The target is a 2'-5' RNA ligase from Comamonadaceae: MAARRQLLIGLFPTREVQAKIETHRKEWLWPRGCSFPPLERLHLTLQYLDDQQEDAEQRLRAALAEVSTQPLELTLDRSCTWPNNVSVMQLSEHEGLRRLQRDITHVLLRAGFPLLVHVWTPHITIARHSEHAAGPTLRTPIRWTATEFRLVRSHFTSPFRHELLGSYPLH

The starting binder is a nanobody, numbered sequentially along its chain: QVQLVESGGGLVQAGGSLRLSCAASGITSFIYSMAWYRQDPGKQRALVARIDLFDNTYYDDSVKGRFTISRDNAKNTVHLQMNSLKPEDTAVYYCNANVDFLPDGYWGQGTQVTVSS

Modelled complex:
Amino acid sequence: MAARRQLLIGLFPTREVQAKIETHRKEWLWPRGCSFPPLERLHLTLQYLDDQQEDAEQRLRAALAEVSTQPLELTLDRSCTWPNNVSVMQLSEHEGLRRLQRDITHVLLRAGFPLLVHVWTPHITIARHSEHAAGPTLRTPIRWTATEFRLVRSHFTSPFRHELLGSYPLH
Amino acid sequence: QVQLVESGGGLVQAGGSLRLSCAASGITSFIYSMAWYRQDPGKQRALVARIDLFDNTYYDDSVKGRFTISRDNAKNTVHLQMNSLKPEDTAVYYCNANVDFLPDGYWGQGTQVTVSS
């Protein structure tokens, strides 16, 4: 198949949070044919873009560097399978997270990047093709201190891989 | 914004064949899998077949060996070849395109398949 590449701006959980998500994911009864993102690829997407040429990528990095937001104290408090058969961790409401997503969107639009996503529901994908999967109630909320967001190129190859393009500390 | 246009449904005798097609247009670069679902009156849509970006396929047990999902080399169209059709295959068939950021994904309008005895 033709290789496809995309850009992802997102929050990547720490190793401690990844381990807690994995413990919960192992408690599910998964149907056959599921695919599971490896722990290092678990993330909360803030924005997607098509891949960019080098000059536009430099402009993109400069725009993202303008974002100024304090570290976020996030809580993963539930999980479910969406109608599109993607199983997700969901978050409690967090205004700082919504503001971060809006600020990223604003700087990208101002820098001239067309955005592809107009509706945003914060989540972490833990399984795909998980038809009718249901997991147990998450008894202990998973707390996550997010201290940076990342710009990542996704390579839709076999195997799939992420390429880190930039990290942007939250202050 | 993805639009899905289905075609190829209709009336066919038992034992016959149909080929359903689903053409995707718009911003298709974020689609990671496409699928055919069927819907019986009063029931939820049920997965019939799925194909992903790497040509991995999945089939419901009731259609294995009779139905084949494929992608066109032009990569914006998926097909469902339906062979050895049975009256039980009568349903509205929907094309679905999956993306991570939209919980419902994108759906076509549906196409009726009717298999007469």

All structures and effects described here are computational predictions of the binding interface, not measurements.

What happens when the nanobody takes the substitution S29D in CDR1? Predicted affinity decreases sharply, and the variant cannot be placed reliably on the target. S29 hydrogen-bonds to the target's D50 and, through backbone, to R4 and Q6. An aspartate would bring one negative charge up against another, a likely reason for the loss. The starting design remains the current lead.

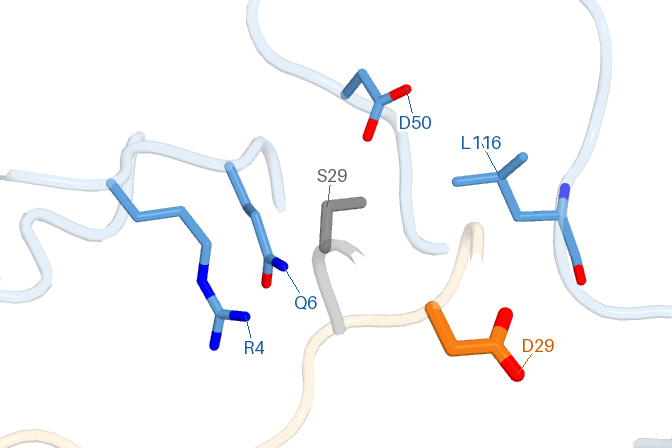
S29D is laid onto the earlier pose near target R4, Q6, D50 and L116, with the old side chain gray, the new one orange and target residues blue. Only one of the repeated predictions is pictured each time, with dashes for its possible hydrogen bonds; only those that persist from model to model count as bonds in the text.

How does I27M, also in CDR1, compare? Predicted affinity is essentially unchanged. Both side chains rest against the target's L116, so either hydrophobic shape seems to serve. New contacts between CDR1 and the target's N-terminus bring no net benefit, and I27 stays.

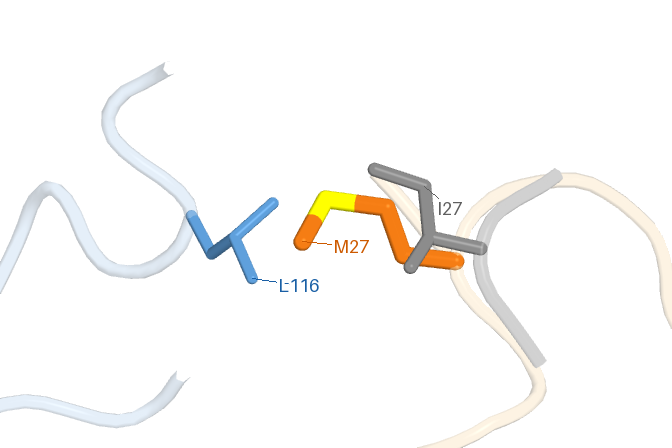
I27M is shown beside target L116.

What about the neighboring substitution T28V? This design is expected to be a stronger binder and becomes the current lead. The threonine only grazes the target's R4, and the valine has no lasting contact. Elsewhere, framework R71 meets target M1, while binder L53 leaves R4 and P103 loses a hydrogen bond to N84. These contacts do not clearly explain the gain.

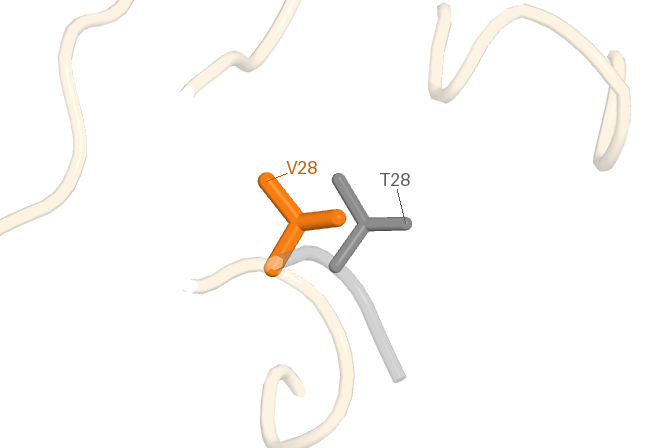
T28V is shown with no target residue close enough to draw.

What does P103D do in CDR3? The result is expected to be a much weaker binder, with no dependable bound position. Proline lies against the target's W82 and shares a backbone hydrogen bond with N84. Aspartate probably sacrifices both a nonpolar partner for the tryptophan and the rigidity that shapes the loop. P103 is kept.

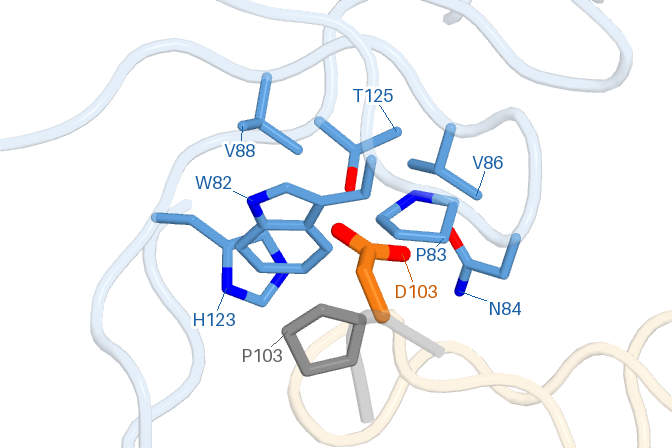
P103D is laid onto the earlier pose near target W82, P83 and N84.

How does a design fare with both Y32S in CDR1 and D100R in CDR3? Predicted affinity decreases, and neither is adopted. Y32 lies against target V86 and R128, whereas serine makes no steady contact. D100 has a salt bridge with R128 and a backbone hydrogen bond to H123; arginine instead reaches Q6, Y48 and F156. Both substitutions abandon R128, which may matter, but their effects cannot be separated.

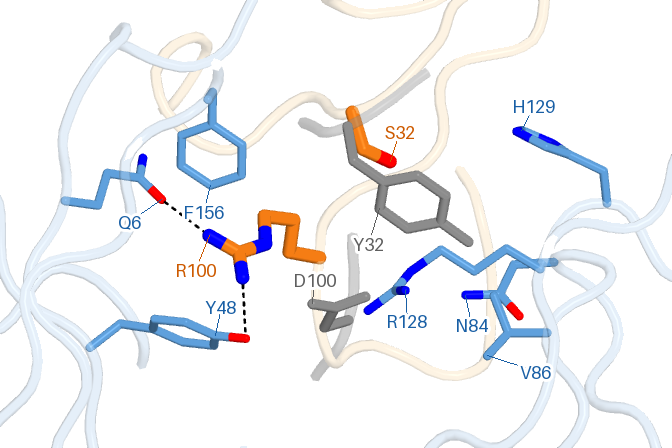
Y32S and D100R are shown among target Q6, Y48, V86, R128 and F156.

What follows from L53I in CDR2? Predicted affinity stays about level. Isoleucine preserves leucine's contact with the target's F156 and adds M1 and A2, apparently to little advantage. The current lead keeps its leucine.

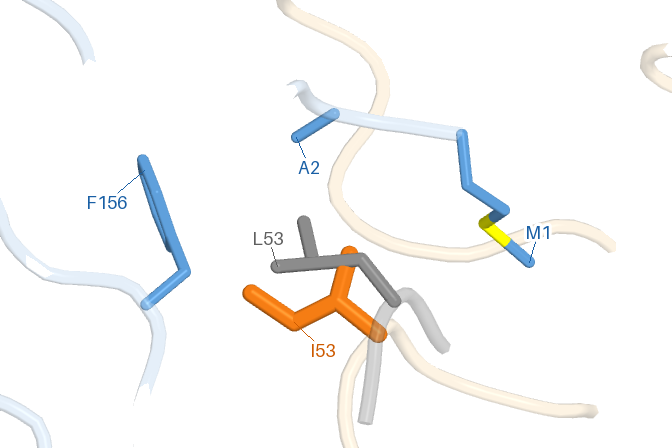
L53I is shown with target M1, A2 and F156.

What is the effect of F30M in CDR1? The design is expected to be a weaker binder, so F30 stays. Phenylalanine nestles among target Q6, Y48, L49 and L116, while methionine retains only Y48. A broad, flat ring seems to fill this site better than a slender, flexible chain.

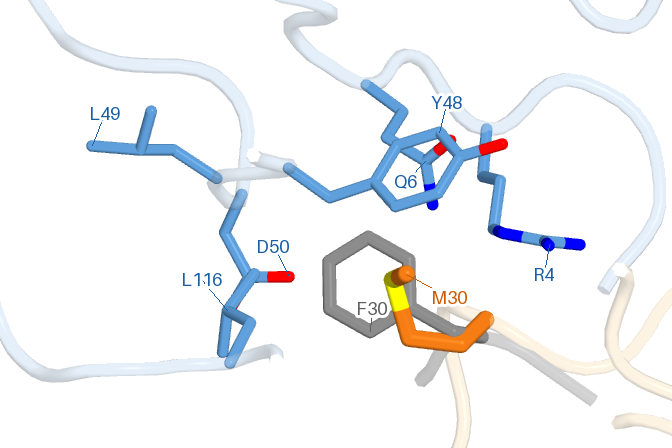
F30M is shown with target Q6, Y48, L49 and L116.

And I31R, one position along? Predicted affinity decreases, and the substitution is dropped. I31 has no steady contact in the current lead, and arginine gains a salt bridge with the target's D50. However, the pose shifts: binder S29 loses its hydrogen bonds to Q6 and D50, and I27 leaves L116. The new charge pair appears not to repay that rearrangement.

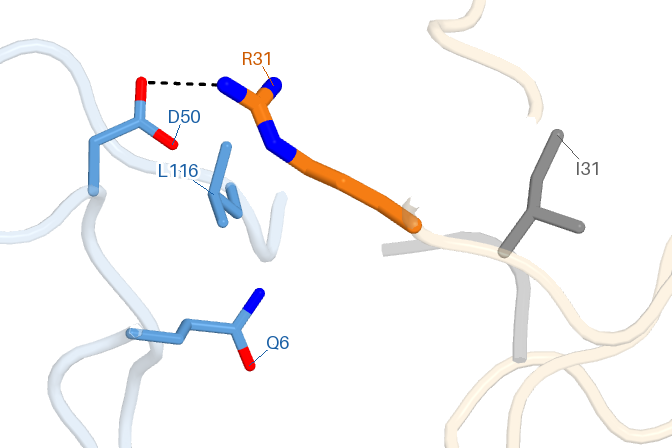
I31R is shown near target Q6, D50 and L116.

Where does N98Y in CDR3 leave the design? It is expected to be a weaker binder than the current lead. Tyrosine still touches the target's N84 and also reaches V86, but it lacks asparagine's hydrogen bond to the N84 backbone. That bond may be worth more than the added bulk, and N98 is retained.

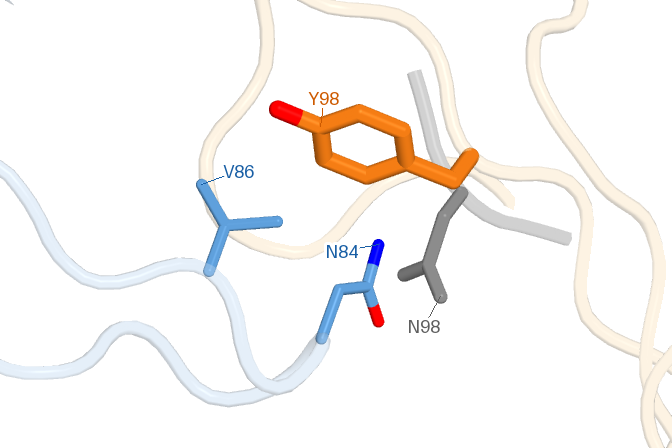
N98Y is shown beside target N84 and V86.

What comes of D100E in CDR3? Predicted affinity decreases, so the aspartate stays. Glutamate preserves the salt bridge with target R128 but trades the backbone hydrogen bond to H123 for a hydrogen bond to T125. Binder R50 also loses its salt bridge with E131. Charge alone seems insufficient here, and the shorter side chain may position the loop better.

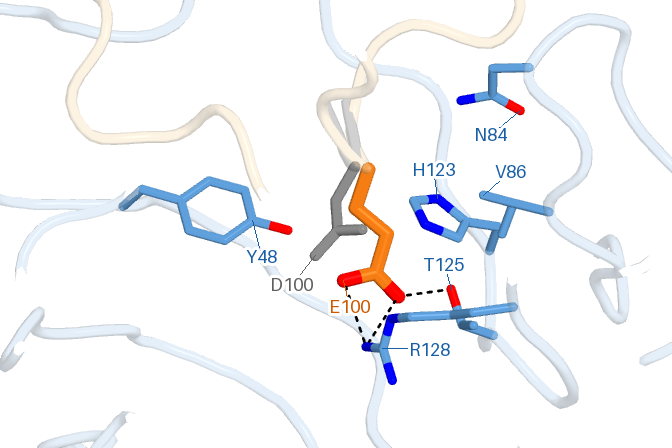
D100E is shown with target H123, T125 and R128.

What if L53I is combined with F54V in CDR2? Predicted affinity increases, and the current lead now carries both alongside T28V. I53 touches target A2 as well as F156, while V54 keeps T157 but gives up phenylalanine's contact with F156. Binder Y37 gains a hydrogen bond to E131, and R50 gains one to the G33 backbone. Since L53I alone made little difference, the benefit probably comes from F54V or the pairing, perhaps because a smaller side chain lets the nanobody settle differently.

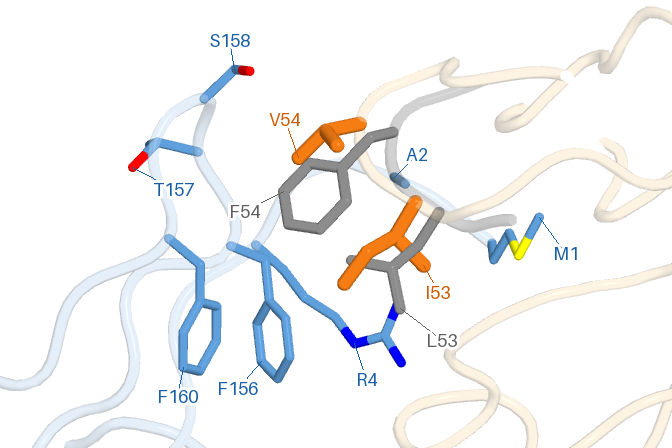
L53I and F54V are shown near target A2, F156 and T157.

How does D104E in CDR3 turn out? The design is expected to be a stronger binder and takes over as the current lead. Both acids merely brush the target's P83 and N84, so the contacts offer no explanation.

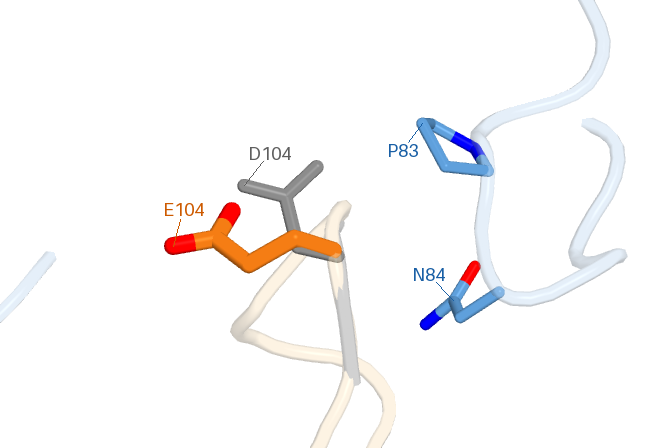
D104E is shown near target P83 and N84.

What does S33G do in CDR1? Predicted affinity decreases greatly, and S33 is kept. Serine makes only glancing contact with the target's H129, and glycine with M1. Binder F30 loses V117, while Y32 gains a hydrogen bond to Q6. These modest changes hardly account for the drop, though glycine's flexibility might unsettle the loop.

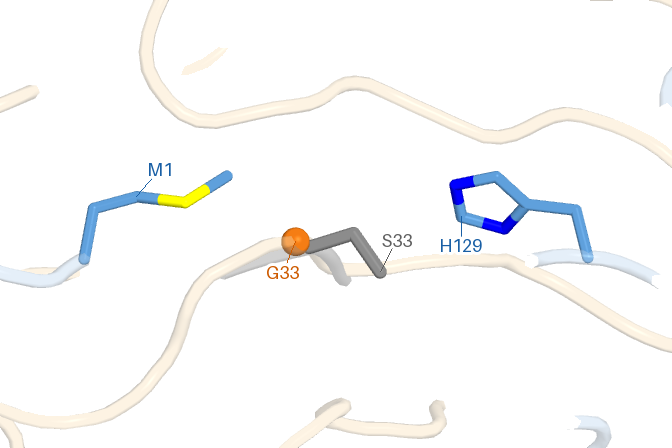
S33G is shown with target M1 and H129.

How about Y32T, the adjacent position? This is expected to be a far weaker binder, and the current lead stands. Tyrosine lies against the target's R128 and H129, whereas threonine just skims F156. An aromatic face suits arginine and histidine neighbors, and threonine is probably too short to replace it, as serine may have been earlier.

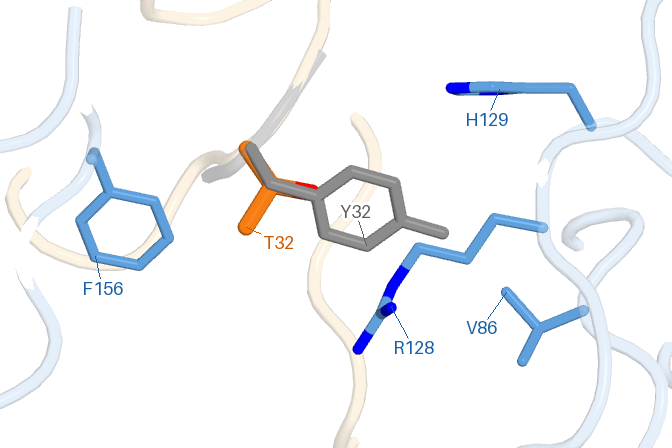
Y32T is shown with target R128, H129 and F156.

What results from F101D in CDR3? There is a large decrease in predicted affinity, so F101 remains. Its ring sits against target Y48, V117 and V119, while aspartate only brushes H118 and V119. Binder S29 also loses its bonds to Q6 and D50. A small charged group is likely a poor match for this hydrophobic patch.

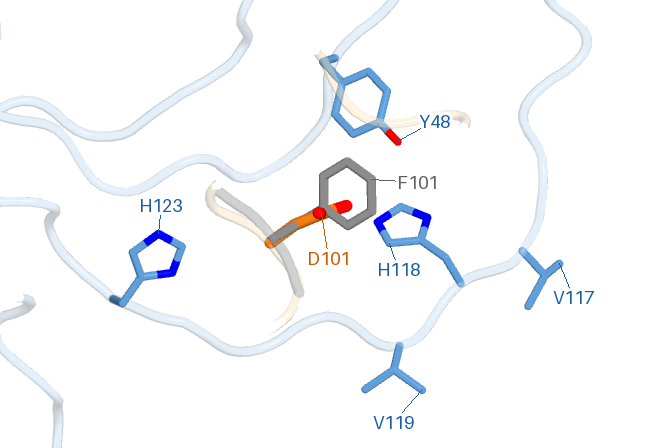
F101D is shown with target Y48, V117, H118 and V119.

What do I53F and Y58F do together in CDR2? Predicted affinity hardly moves, and neither is carried forward. F53 keeps target F156 and exchanges M1 and A2 for T157, while F58 adds R32 to tyrosine's contact with G33. Binder S29 loses its bonds to Q6 and D50, but Y32 gains one to R128. Gains and losses may simply balance.

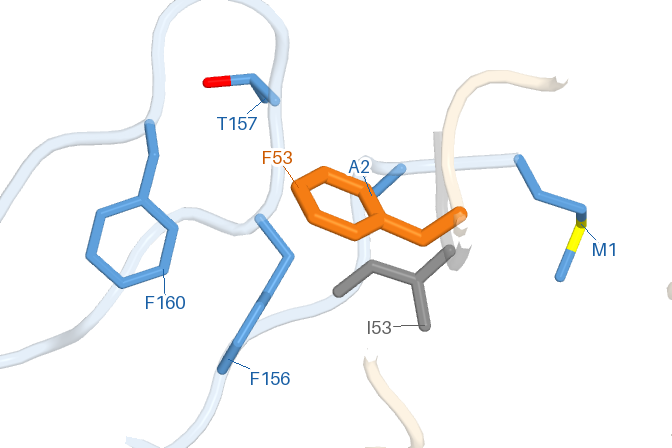
I53F is shown with target M1, A2, F156 and T157.

How does F30I in CDR1 fare when paired with I53L in CDR2? The design is expected to be a much weaker binder and is set aside. I30 keeps target Q6 and picks up F156, but loses Y48, L49, L116 and V117. L53 retains F156 and swaps M1 and A2 for R4, and binder S29 again loses Q6 and D50. Leucine and isoleucine were comparable at position 53 earlier, so losing the F30 ring is the likelier cause, though this design does not isolate it.

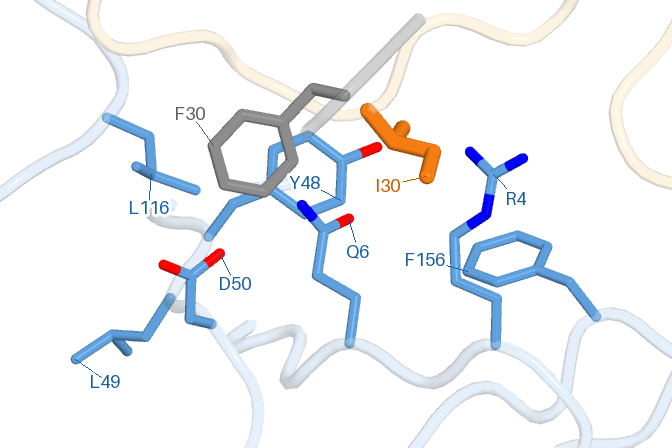
F30I is shown among target Q6, Y48, L49, L116 and F156.

The best design overall carries T28V, L53I, F54V and D104E. It is expected to be a much stronger binder than the starting nanobody, although confidence in its modelled interface is only moderate.

Its sequence is: QVQLVESGGGLVQAGGSLRLSCAASGIVSFIYSMAWYRQDPGKQRALVARIDIVDNTYYDDSVKGRFTISRDNAKNTVHLQMNSLKPEDTAVYYCNANVDFLPEGYWGQGTQVTVSS

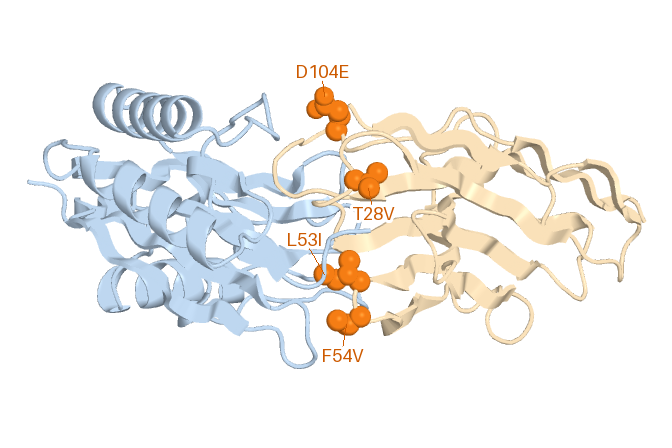
The final complex shows the target in pale blue and the binder in pale orange, with side chains that differ from the start as orange spheres.

Against this target, the predictions favor aromatic rings at three binder positions: F30 against target Y48, L49 and L116; F101 against Y48, V117 and V119; and Y32 against R128 and H129. They also favor P103 beside W82, with short polar side chains forming specific bonds: S29 to D50, N98 to the N84 backbone and D100 to R128. Serine is preferred to glycine at 33.

Near the target's F156 and T157, binder position 53 appears to accept several hydrophobic side chains, and I53 with V54 is the favored pairing. V28 and E104 help for reasons their contacts do not reveal. The predictions argue against aspartate at 29, 101 or 103, against replacing those three rings with smaller or slimmer side chains, and against arginine at 31, tyrosine at 98 or glutamate at 100, whose new contacts come at the expense of existing ones.